# Substitutions in a minibinder for a DUF2508 family protein

## The starting design

We began with a 75-residue, four-helix minibinder laid against the helices of a DUF2508 family protein from an unclassified Acutalibacter. All structures and binding outcomes here came from computation, not from experiment.

Target: MTDSQIYQNYQAAFDYRAMAREAAREREILQGRLRARKREGPKSPDKEQVWLQENRILYSMYLEQRANEIAFSRRAGWREKRGAI

Starting binder: MSEEELEEDEELMEFVREMAESARRDMRVDESQVREIAEEEGMSEEEARAMIREVVDAVNEPIPVEEAKRVFGDA

In silico complex, binder last:
């Protein structure tokens, strides 16, 4: 592997790690929102279905960021292994 | 693990399952994505498929109970 290829893999890994950290920040924000909503519950029994639907939307966004964090971390790790050779 | 901890875990997982009900994703491994990522990252298609599978599973599957405790447990 050439020095240029080593540098490119290191740069890609650094970029992927930054993307993973940003996804983690967004995941933590959504996590906090869902925790607060769980603690509070629905405003009244007749609002329970709206509360559930809003939770489902936020949970979907949470899962997307969790998945992004996994994807970028795995690609970063792959690039780091290539860069270390 | 105590019987009380098991009941708390099940209550948290019930909450998670309720959130997941209509958020259910039927995300699938896309073979064109597998090929594209394999070329981009310089890995085999099997390695790329495994990586994509992990992401698909994270979207489709309920989160593990230990994660639910950390994320949604009482502060």
């Amino acid at each position: 592997m050439t020095d240029s290829q080593i540098y490119q893999n290191y740069q890609a890994a650094f970029d992927y790690r930054a993307m993973a950290r940003e996804a983690a920040r967004e995941r933590e924000i959504l996590q906090g929102r869902l925790r607060a909503r769980k603690r509070e519950g629905p405003k009244s029994p007749d609002k329970e279905q709206v509360w559930l639907q809003e939770n489902r939307i936020l949970y979907s966004m949470y899962l997307e960021q969790r998945a992004n964090e996994i994807a970028f971390s795995r690609r970063a790790g792959w690039r780091e292994k290539r860069g270390a050779i | 693990m105590s019987e009380e901890e098991l009941e708390e875990d099940e209550e948290l997982m019930e909450f998670v399952r309720e959130m997941a009900e209509s958020a259910r994703r039927d995300m699938r491994v896309d073979e064109s994505q597998v090929r594209e990522i394999a070329e981009e990252e310089g890995m085999s298609e099997e390695e790329a498929r495994a990586m994509i599978r992990e992401v698909v599973d994270a979207v489709n599957e309920p989160i593990p109970v230990e994660e639910a405790k950390r994320v949604f447990g009482d502060a």

The binder's first and fourth helices brought Phe15, Met19, Val71 and Phe72 to a patch including the target's Leu34, Lys38, Tyr59 and Tyr62. Its middle helices faced an arginine-rich stretch, where Glu40, Glu41 and Glu54 formed salt bridges and Met43 and Glu47 leaned on the target's Trp78. Each mutant was built from, and compared with, the best design so far, which we call the parent.

## E40Q + A75Q

With E40Q + A75Q, predicted affinity was essentially unchanged. In helix 2, Gln40 traded a salt bridge to the target's Arg75 for a hydrogen bond, while the binder's tail residue 75 gave up only a faint contact. The charge at position 40 seemed dispensable, but the parent stayed.

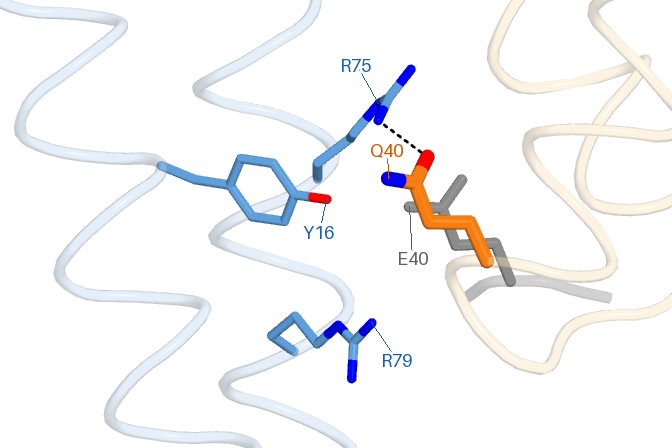
E40Q near the target's Tyr16, Arg75 and Arg79, with the old side chain gray, the new one orange and target residues blue. Dashes in these pictures mark polar contacts in a single prediction; the text counts only contacts that most of the models share.

## V55M + R70W

The V55M + R70W mutant was predicted to bind worse. Met55 in helix 3 reached the target's Ala67 as well as Ala71, and Trp70 in helix 4 kept a backbone hydrogen bond to the target's Arg35. These contacts did not explain the decline.

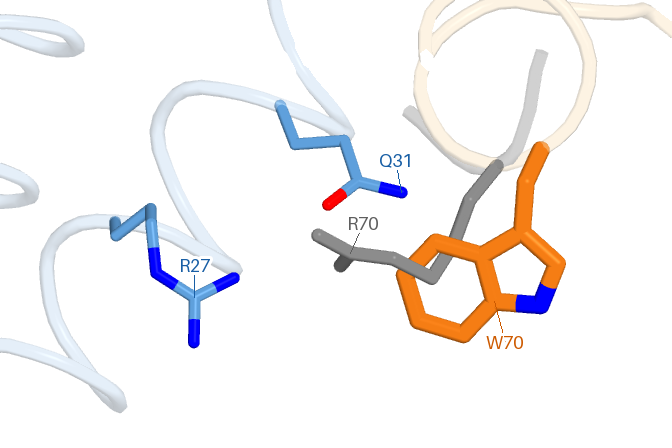
R70W beside the target's Arg27 and Gln31.

## E41H + A58G

Predicted affinity fell sharply for E41H + A58G, and no reliable complex emerged. Glu41 in helix 2 had hydrogen-bonded to the target's Tyr16 and paired with Arg75 and Arg79, salt bridges that histidine cannot supply. Glycine may also have loosened helix 3, so either substitution could have contributed.

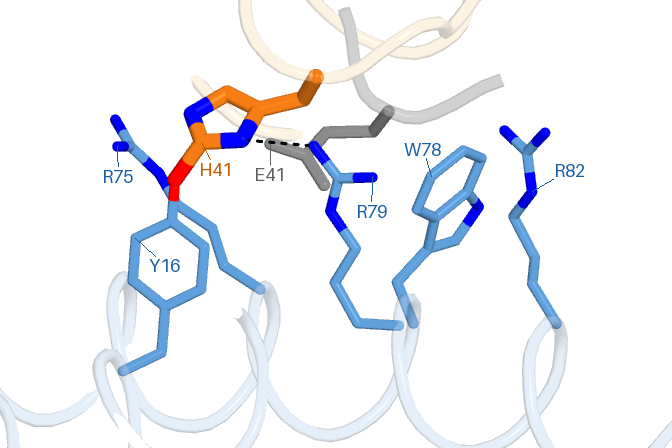
E41H among the target's Tyr16, Arg75, Trp78, Arg79 and Arg82.

## E47Y + R70K

E47Y + R70K had higher predicted affinity and became the parent. Tyr47 in helix 3 rested on the target's Trp78, as the glutamate had, and an aromatic ring plausibly suited that partner better. Lys70 kept the backbone hydrogen bond to the target's Arg35 and added one to Gln31. Neither substitution was tested alone.

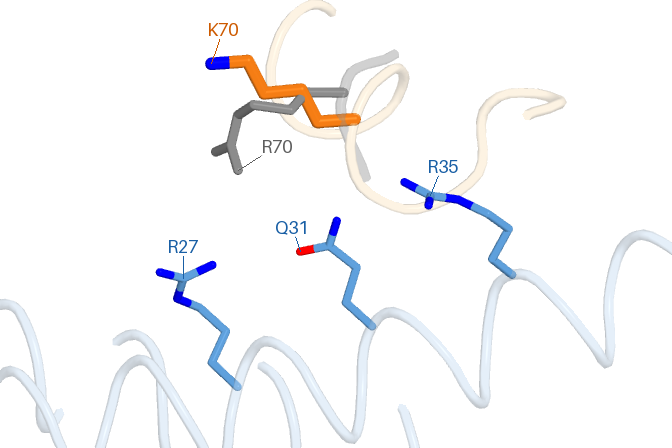
R70K near the target's Arg27, Gln31 and Arg35.

## A20Y + E40Q

For A20Y + E40Q, predicted affinity was lower. Tyr20 in helix 1 only grazed the target's Tyr59, just as alanine had, and Gln40 lost the salt bridge to the target's Arg75. Since E40Q had been tolerated earlier, the tyrosine was the likelier cause.

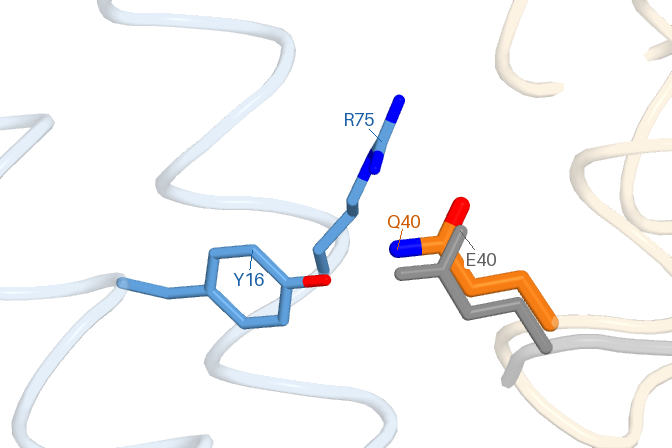
E40Q beside the target's Tyr16 and Arg75.

## M19F + E67Y

M19F + E67Y was predicted to bind worse. Phe19 in helix 1 kept methionine's contacts and also reached the target's Arg56. In helix 4, however, Glu67 had hydrogen-bonded to the target's Tyr62 and paired with Arg66, whereas Tyr67 held nothing steadily. That polar loss probably outweighed the added packing.

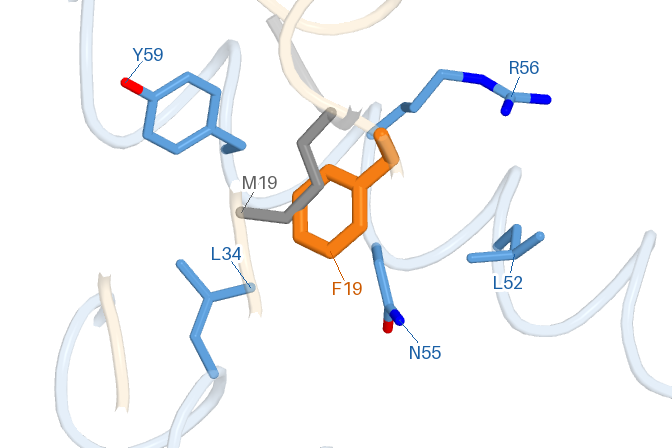
M19F among the target's Leu34, Leu52, Asn55, Arg56 and Tyr59.

## E54L + V59E

With E54L + V59E, predicted affinity was much lower and the binder's placement became uncertain. Leucine could not replace the salt bridge from Glu54 to the target's Arg74. Further along helix 3, Glu59 introduced a charge where valine had brushed the target's nonpolar Leu63 and Ala67. Both were plausible liabilities.

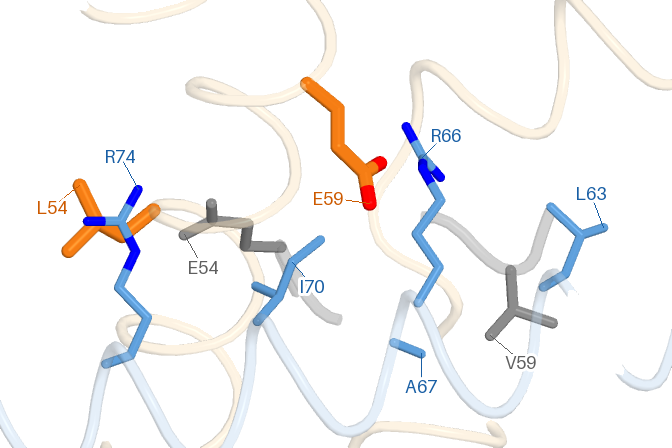
E54L + V59E laid onto the parent's pose, with the target's Leu63, Arg66, Ala67, Ile70 and Arg74.

## A20L + A58L

The A20L + A58L mutant had lower predicted affinity. Leu20 packed against the target's Tyr59, and Leu58 replaced a backbone hydrogen bond to the target's Arg66 with packing on Arg66, Ala67 and Ile70. Meanwhile the binder's Glu18 lost its salt bridge to the target's Arg56, so the added bulk may have disturbed the wider fit.

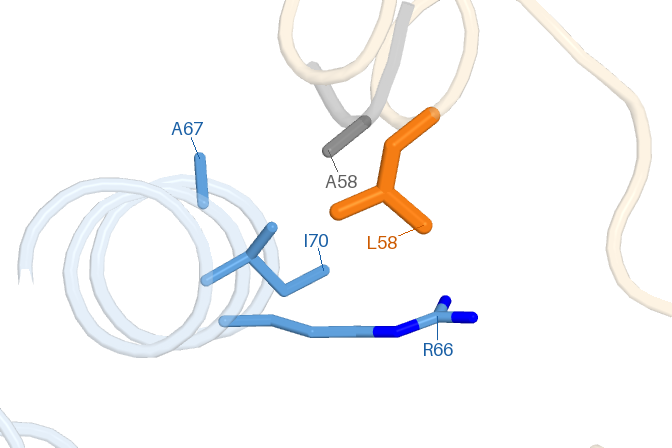
A58L against the target's Arg66, Ala67 and Ile70.

## E41V + V71D

E41V + V71D was predicted to bind far worse, with no trustworthy pose. Val41 removed the carboxylate from the target's arginine cluster. Asp71 put a charge where valine had nestled against the target's Gln31 and Tyr62, so both ends of the interface probably suffered.

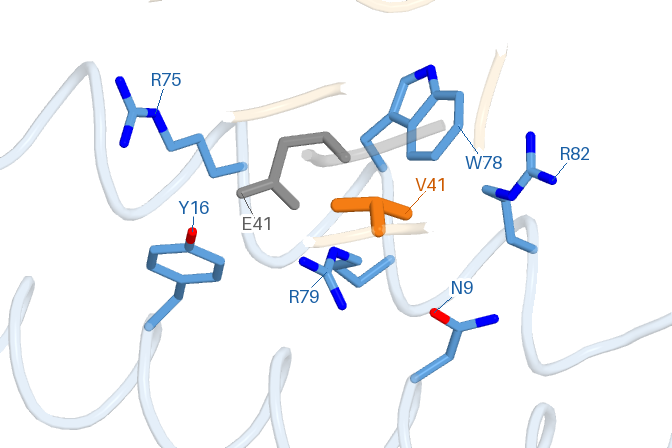
E41V with the target's Asn9, Tyr16, Arg75, Trp78, Arg79 and Arg82.

## E41Y + Y47I

Predicted affinity dropped steeply with E41Y + Y47I, and the binder shifted. Tyr41 left the arginines for the target's Met19, while Ile47 lost the target's Trp78 and barely reached Tyr16 and Arg75. The binder's Glu40 also lost its bonds, suggesting that this whole region had slipped its anchor.

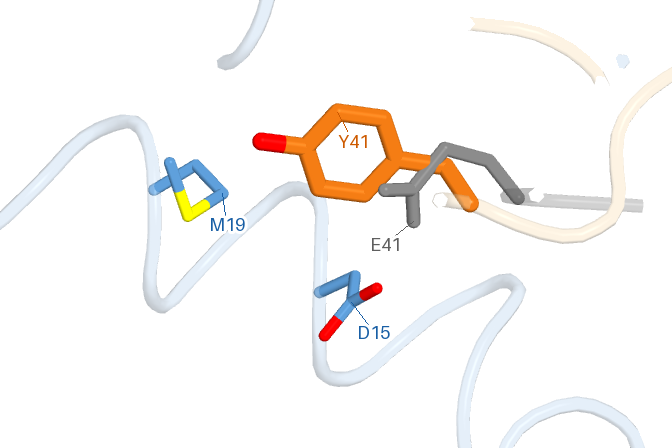
E41Y near the target's Asp15 and Met19, with the parent laid onto the new pose.

## F15W + M43I

F15W + M43I lowered predicted affinity. Trp15 in helix 1 kept the target's Lys38 but exchanged Trp51 for Leu34. Ile43, in a loop, still met the target's Trp78, yet nearby Glu41 lost its backbone hydrogen bonds to the target's Trp78 and Arg82. A larger ring or a branched loop residue may have nudged the binder out of place.

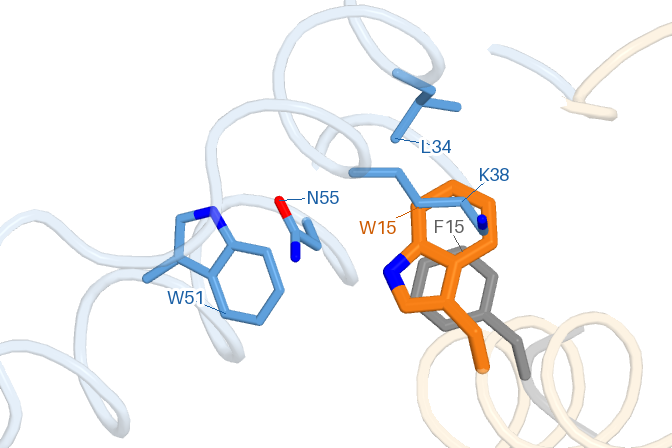
F15W among the target's Leu34, Lys38, Trp51 and Asn55.

## A23Y + E40D

A23Y + E40D was predicted to bind about as well as the parent, which we kept. The loop's Tyr23 touched the target's Ser60, as alanine had. The shorter Asp40 lost the salt bridge to the target's Arg75 but retained the backbone hydrogen bond to Arg79, again suggesting that this bridge was optional.

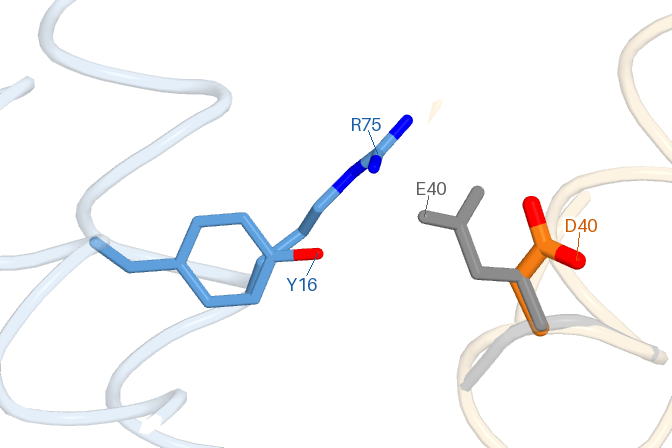
E40D near the target's Tyr16 and Arg75.

## F15Y + D74N

The F15Y + D74N mutant was predicted to bind better and took over as parent. Tyr15 stayed against the target's Lys38 and, though it left Trp51, gained a hydrogen bond to Asn55. Asn74 in the tail made no lasting contact, while the binder's Val71 gained packing on the target's Leu34. The new hydroxyl offered an appealing explanation, but its effect was not isolated.

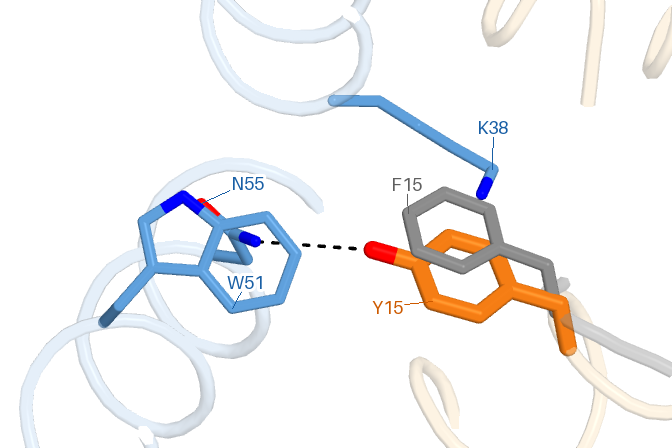
F15Y with the target's Lys38, Trp51 and Asn55.

## E18N + E41S

Predicted affinity was lower for E18N + E41S. Asn18 in helix 1 gave up the salt bridge to the target's Arg56, and Ser41 retained only contact with the target's Trp78. The binder's Glu40 picked up a bridge to the target's Arg79, perhaps cushioning the loss.

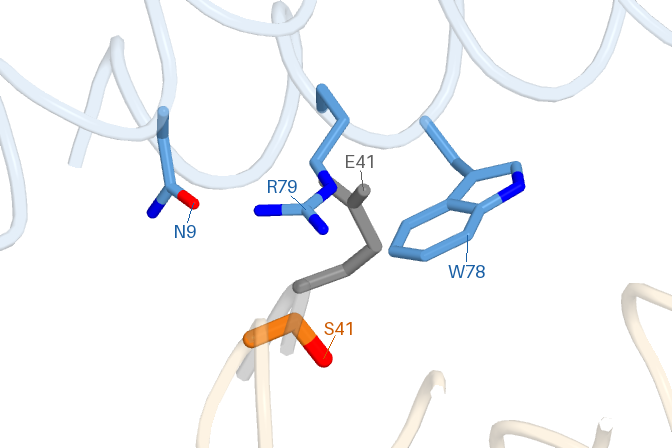
E41S near the target's Asn9, Trp78 and Arg79, with the parent laid onto the new pose.

## E7R + I37L

E7R + I37L left predicted affinity about level, so the parent remained. Position 7 in helix 1 had no stable target contact with either charge. In helix 2, Leu37 lay against the target's Arg75 much as isoleucine had, a conservative exchange.

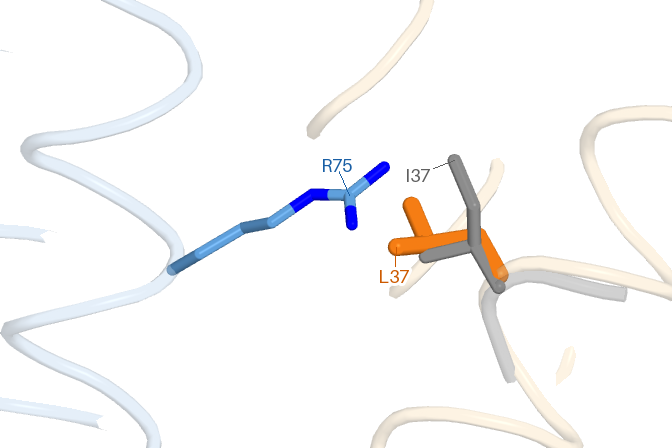
I37L against the target's Arg75.

## E40D + F72Y

With E40D + F72Y, the binder was predicted to bind worse. Asp40 again lost the bridge to the target's Arg75, a change tolerated before. Tyr72 in helix 4 kept the target's Leu34 and Lys38 but lost Tyr59, suggesting that a hydroxyl fitted poorly in this largely nonpolar patch.

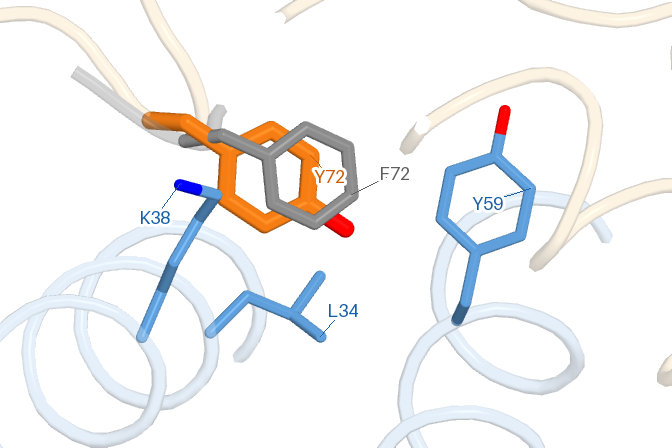
F72Y among the target's Leu34, Lys38 and Tyr59.

## Y15L + M43L

Y15L + M43L was predicted to bind much worse, and no dependable pose was found. Leu15 lacked both the ring that had met the target's Lys38 and the hydroxyl that had bonded to Asn55. Leu43 also changed the side chain facing the target's Trp78, so the cause remained unresolved.

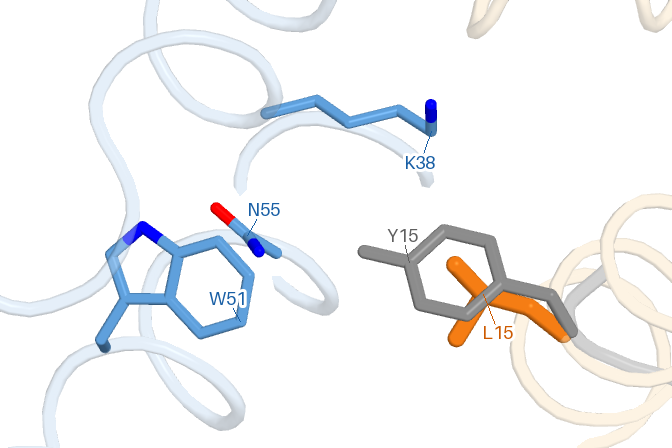
Y15L with the target's Lys38, Trp51 and Asn55.

## P64L + F72N

For P64L + F72N, predicted affinity was far lower and the pose moved. The small, polar Asn72 lost all of phenylalanine's packing on the target's Leu34, Lys38 and Tyr59. Leu64 lost only a glancing contact with the target's Arg66, although removing proline may have relaxed the loop before helix 4.

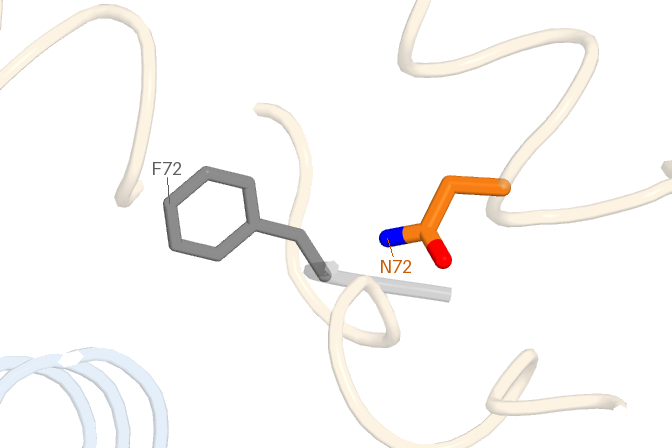
F72N with the parent laid onto the new pose and no target residue close enough to draw.

## A20Y + A75D

A20Y + A75D brought a large fall in predicted affinity. Tyr20 merely skimmed the target's Tyr59 and Leu63, and the binder's Ile63 lost its packing on that tyrosine. The tail's Asp75 gained a salt bridge to the target's Arg35, evidently without rescuing the mutant. Bulk at position 20 was again suspect, though the contacts did not explain the size of the fall.

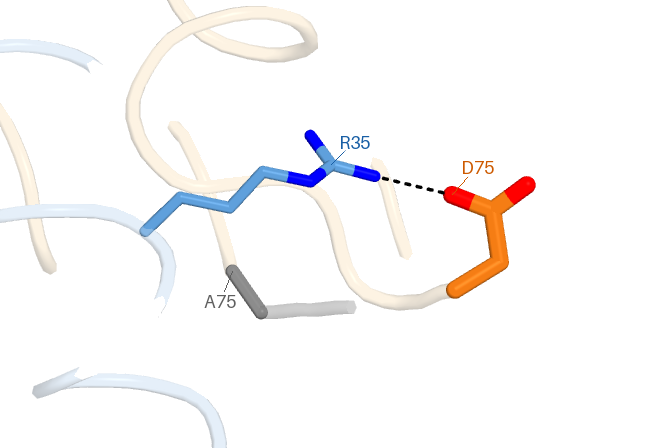
A75D beside the target's Arg35, with the parent laid onto the new pose.

## What this target wants from a binder

The best design carried F15Y + E47Y + R70K + D74N. It had a confidently modelled interface and was predicted to bind far better than the start.

Final binder: MSEEELEEDEELMEYVREMAESARRDMRVDESQVREIAEEEGMSEEYARAMIREVVDAVNEPIPVEEAKKVFGNA

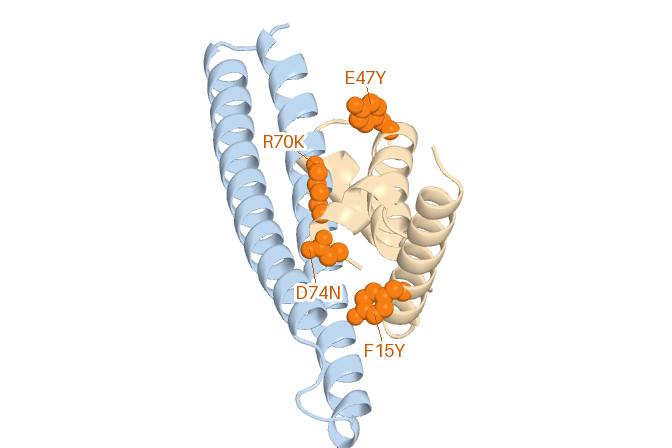
The final complex, with the target pale blue, the binder pale orange and side chains that differ from the start as orange spheres.

Because substitutions came in pairs, lessons about single positions remain inferences. The predictions favored glutamates facing the target's arginines, above all the binder's Glu41, and probably Glu18, Glu54 and Glu67. Position 40 was more forgiving.

They also favored particular rings on the binder: Tyr15 against the target's Lys38 and Asn55, Tyr47 alongside Met43 on the target's Trp78, and Phe72 against the target's Leu34, Lys38 and Tyr59. In helix 4, the favored design had lysine at 70 and a nonpolar valine at 71.

The predictions argued against enlarging the binder's Ala20, replacing Glu41 or Met43, adding polarity at 72, or placing acids at 59 and 71. Extra contacts alone did not raise predicted affinity, and the mutants that gained kept the main salt bridges in place.